# Substitutions in a minibinder against HPr kinase

Our target is HPr kinase from Alphaproteobacteria.

Target sequence: MNEFQANGGSNGSHNGGAGNGADGGDGALRRELQIVNKRGLHARASAKFVMLAETFEADITVSRCGETVGGTSIMGLMMLAAAPGTSIEIAASGPQAQEAMEALSALVADRFGEGE

Starting binder: SDSEPEEKFRKMKEEFIAILEEYAKSKGKGNMEIYKKYMKVLREILIELDPNDEEDMEILKVAKRNMTKDILNQ

Every structure and outcome here is a computed prediction, untested by experiment.

## F16T + Y38F + N66H

Binder F16 rests on target M75, Y38 covers M75 and M79, and N66 hydrogen-bonds to the target backbone at T72 and I74. The variant is predicted to be a compromised binder. T16 loses contact and F38 keeps only M75. H66 bonds to target E54 and T72 but gives up the I74 backbone. Any of these losses could matter, and the starting design remains our template.

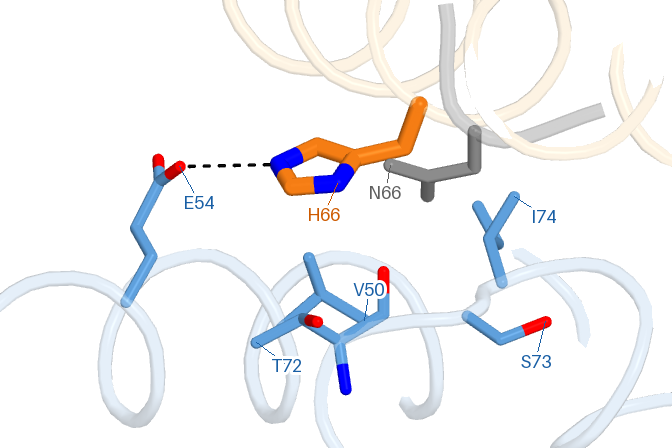
N66H beside target V50, E54, T72, S73 and I74, with the old side chain gray, the new one orange and target residues blue. Throughout, dashed lines are the polar contacts of just the one model drawn; the text goes by what most predictions agree on, which may be fewer bonds.

## K37F + E44V + E48K

Binder K37 lies against target M79, E44 grazes M78, and E48 forms salt bridges with R39 and R44. Per the model, this step severely impairs recognition. No reliable pose emerges. Placing a lysine beside the target's arginines is a plausible cause.

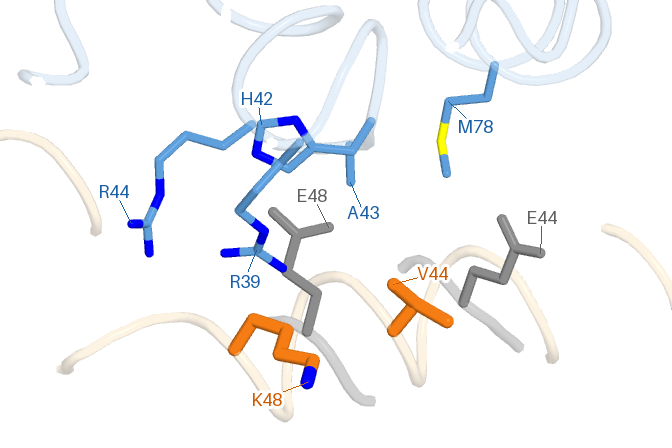
E48K and E44V with target R39, H42, A43, R44 and M78.

## Y38W + D70E

Binder Y38 covers target M75 and M79, while D70 hydrogen-bonds to S73. These substitutions tighten predicted binding, and the variant becomes the template. The pose shifts: W38 now lies on target I74 and M75, and E70 only brushes M75. The larger ring may suit this hydrophobic patch, though we cannot separate the two changes.

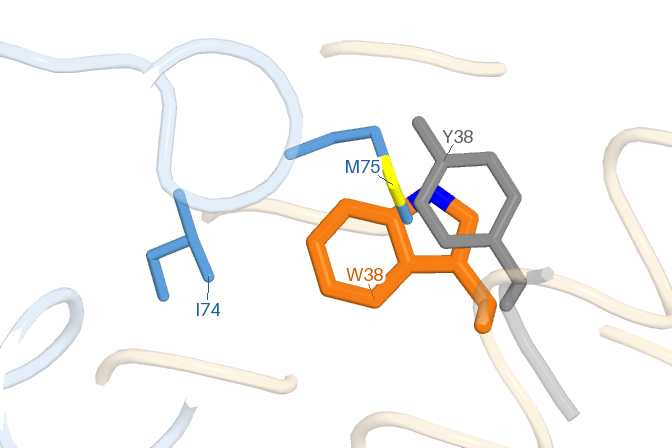
Y38W with target I74 and M75, the old binder laid onto the new pose.

## A63M + N66L

Binder A63 skims target I74, and N66 bonds to the T72 and I74 backbone. Relative to the template, the modelled association is much weaker. M63 reaches target A47 and I74, and L66 meets V50. Leucine's side chain cannot hydrogen-bond, and the added packing apparently fails to compensate.

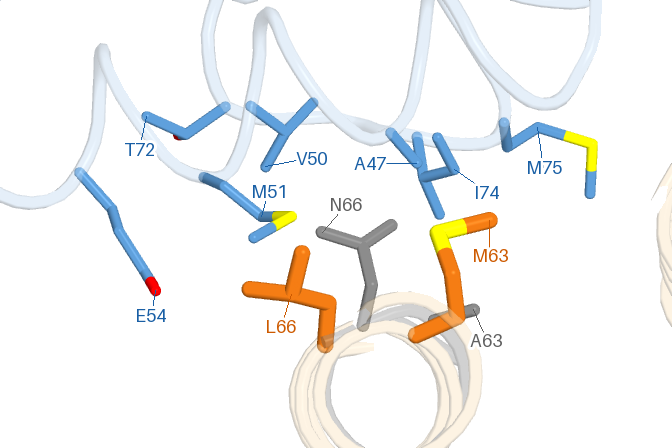
N66L and A63M with target A47, V50, M51, E54, T72, I74 and M75.

## E48D + I59E

Binder E48 pairs with target R39, and I59 leans on R44 and K48. The variant is predicted to be a far poorer binder, with no dependable pose. Aspartate keeps the charge but may fall short of the arginine, while glutamate puts a charge where a hydrophobic side chain sat.

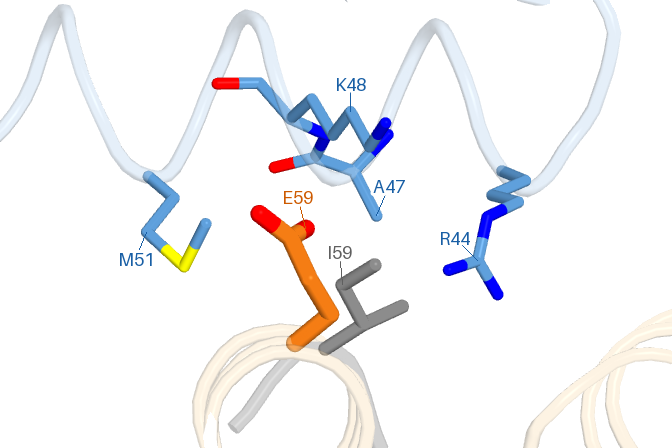
I59E with target R44, A47, K48 and M51, the variant laid onto the earlier design's pose.

## S26T + I59V + N66R

Binder S26 has no lasting target contact, I59 leans on target R44 and K48, and N66 holds the T72 and I74 backbone. The model suggests badly impaired recognition. V59 touches target A47 instead, and R66 trades the backbone bonds for a salt bridge with E54, probably a poor exchange.

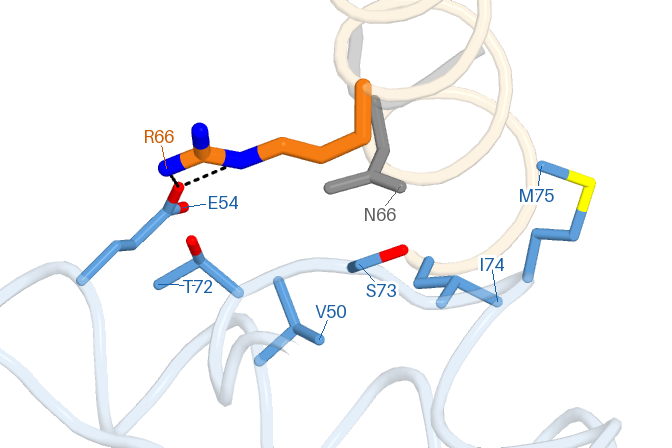
N66R with target V50, E54, T72, S73, I74 and M75.

## D56A + I59T + N66H

Binder D56 forms a salt bridge with target R44, I59 rests on R44 and K48, and N66 bonds to the target backbone. Together, the substitutions greatly loosen predicted binding. A56 hardly reaches R44, T59 moves to target A43 and A47, and H66 turns to E54. Binder E48 also lets go of R39, so the damage may be cumulative.

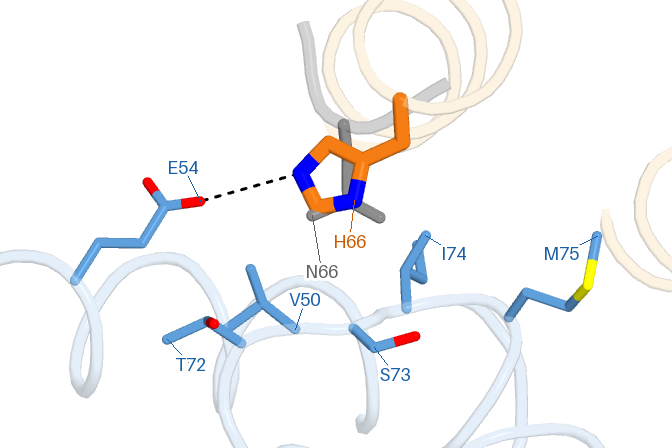
N66H with target V50, E54, T72, S73, I74 and M75.

## K37E + E48V + E58K

Binder K37 lies on target M75, E48 pairs with R39, and E58 rests on M51. Against the template, the computed association weakens sharply. K58 keeps its contact, but E37 nearly leaves M75. V48 touches target R44 yet offers no charge to R39, a likely part of the cost.

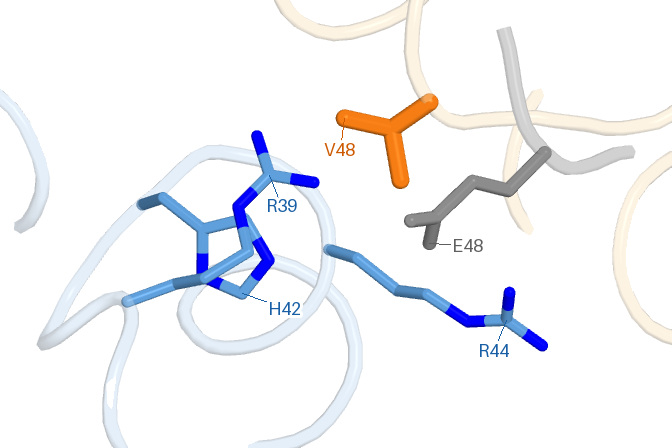
E48V with target R39, H42 and R44.

## E48R + V62L

Here binder E48 pairs with target R39, and V62 sits against M51. We get a much worse predicted binder. L62 spreads over target A47, V50, M51 and I74, but R48 brings a positive charge close to R39. Repulsion is a natural explanation, though the bulkier leucine may contribute.

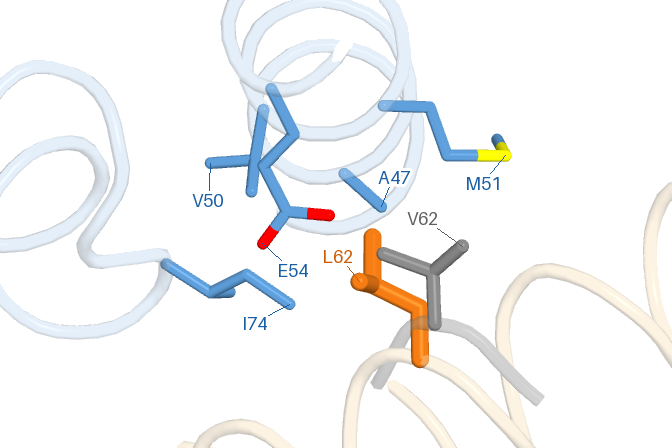
V62L with target A47, V50, M51, E54 and I74.

## E48L + E58N + N66L

Binder E48 engages target R39, E58 touches M51, and N66 bonds to the T72 and I74 backbone. Per the model, recognition suffers heavily, and no trustworthy pose is found. The leucines probably remove polar anchors at both ends of the site.

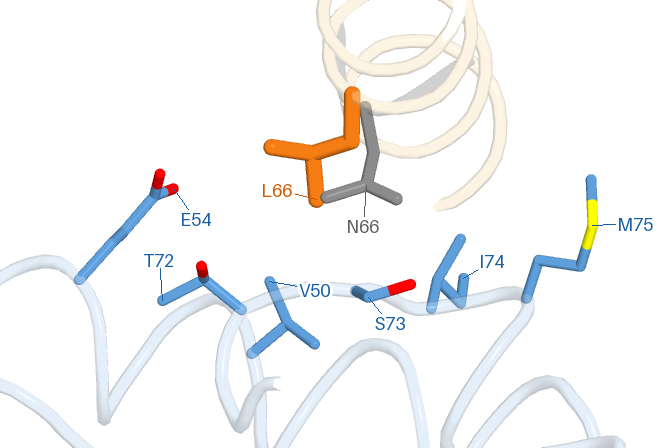
N66L with target V50, E54, T72, S73, I74 and M75.

## P5L + I45E + L60M

Binder I45 rests on target A43, while P5 and L60 make no lasting target contact. Built into the template, these substitutions tighten predicted binding, and we carry all three forward. E45 lies against target H42 and A43 and hydrogen-bonds to the A43 backbone, while binder K37 regains M79. That new bond is a plausible source of the gain, although L5 and M60, still without steady contacts, could act indirectly.

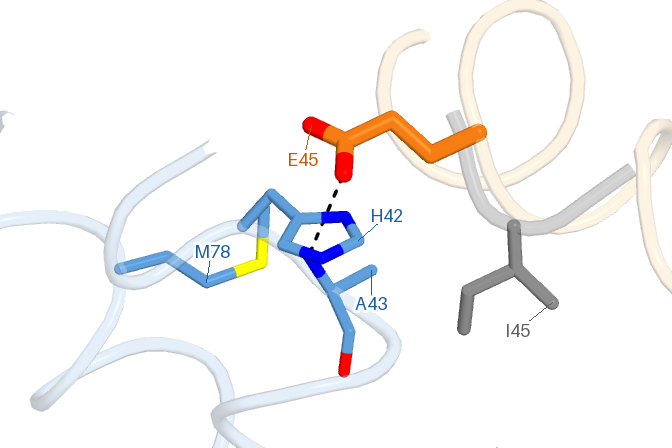
I45E with target H42, A43 and M78, the old binder laid onto the new pose.

## I34L + V41I + D50N

Binder V41 touches target M78, whereas I34 and D50 have no steady partner on the target. The modelled association is far weaker than the template's. I41 adds target M75, and binder K37 loses M79. These modest contact changes do not explain so large a drop.

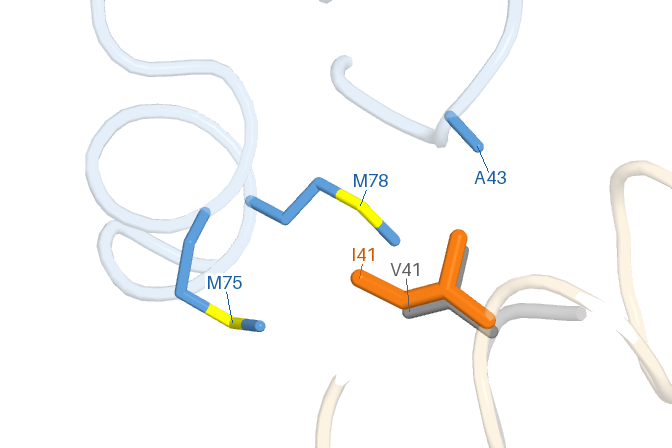
V41I with target A43, M75 and M78.

## K8L + N66H

Binder K8 makes no sustained target contact, and N66 bonds to the target backbone at T72 and I74. The variant is predicted to be severely compromised. H66 keeps the T72 bond and adds one to E54, but loses the I74 backbone. Since L8 stays clear of the target, histidine is the likelier cause.

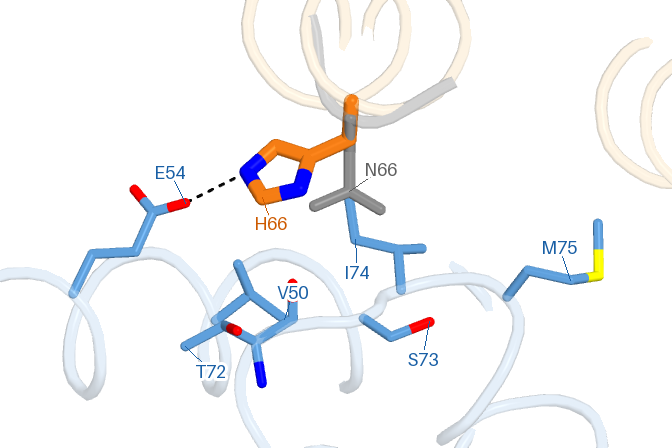
N66H with target V50, E54, T72, S73, I74 and M75.

## E48T + V62F + N66R

Binder E48 pairs with target R39, V62 meets M51, and N66 holds the target backbone. The model points to greatly impaired recognition and settles on no convincing pose. Losing both polar anchors while adding bulk may be too much for this site.

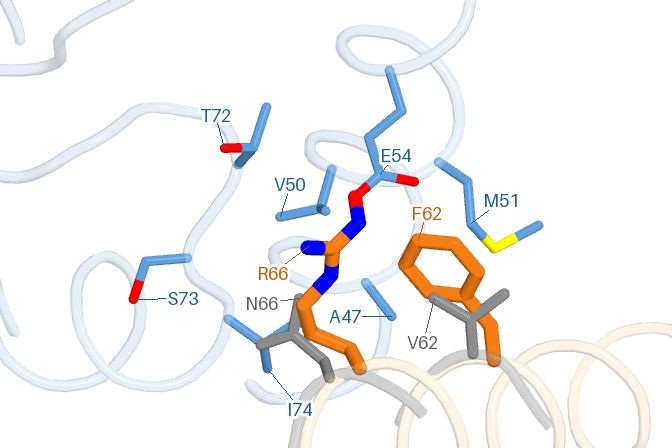
N66R and V62F with target A47, V50, M51, E54, T72, S73 and I74.

## E48T + V62F

Now we change binder E48, the partner of target R39, and V62, on target M51, leaving N66 alone. Predicted binding again loosens greatly. There is a pose this time, in which T48 scarcely reaches R39 and F62 spans target V50, M51, E54 and I74. Broader packing does not appear to replace the salt bridge.

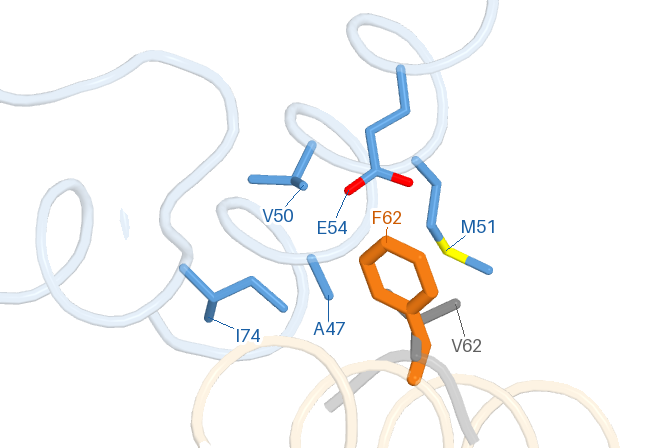
V62F with target A47, V50, M51, E54 and I74.

## K37L + V62F

Binder K37 spans target M75 and M79, and V62 sits on M51. Relative to the template, the predicted association is much weaker. L37 keeps only M75, F62 again spreads to target E54, and binder R65 loses its salt bridge with that residue. With E48 intact, we might suspect crowding by the ring, but the lost M79 contact could also count.

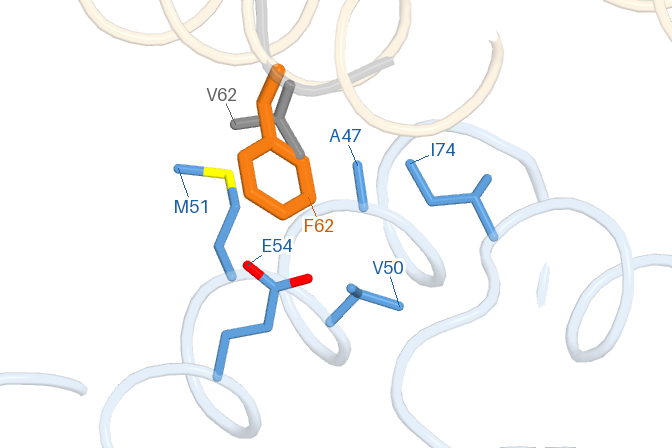
V62F with target A47, V50, M51, E54 and I74.

## What the target asks of a binder

The best design carries P5L + Y38W + I45E + L60M + D70E. Its interface is confidently modelled, and it is predicted to bind far better than the starting design.

Final binder: SDSELEEKFRKMKEEFIAILEEYAKSKGKGNMEIYKKWMKVLREELIELDPNDEEDMEIMKVAKRNMTKEILNQ

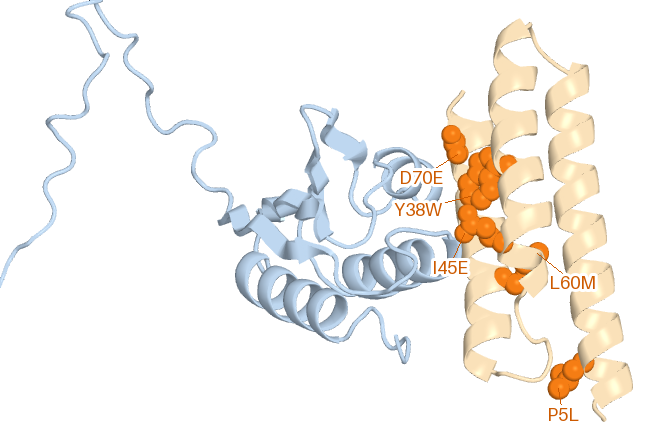
The final complex, target pale blue and binder pale orange, with side chains that differ from the start as orange spheres.

The predictions favor a hydrophobic center flanked by polar anchors. In the center, the binder's large W38 ring covers target I74 and M75, its long K37 side chain spans M75 and M79, and V41 meets M78. Binder I59 lies on target R44, A47 and K48, and the compact V62 sits on M51.

On one flank, the model favors acids: binder E48 for target R39, D56 for R44, E55 for K48, and E45 at the A43 backbone. On the other, it favors N66, whose small amide bonds to the target backbone at T72 and I74, with binder R65 pairing with target E54.

The predictions argue against replacing binder E48 or N66, shrinking or charging I59, and enlarging V62. These changes always came in combination, so their individual costs are inferred. Still, extra packing repeatedly fails to make up for a lost salt bridge or backbone hydrogen bond.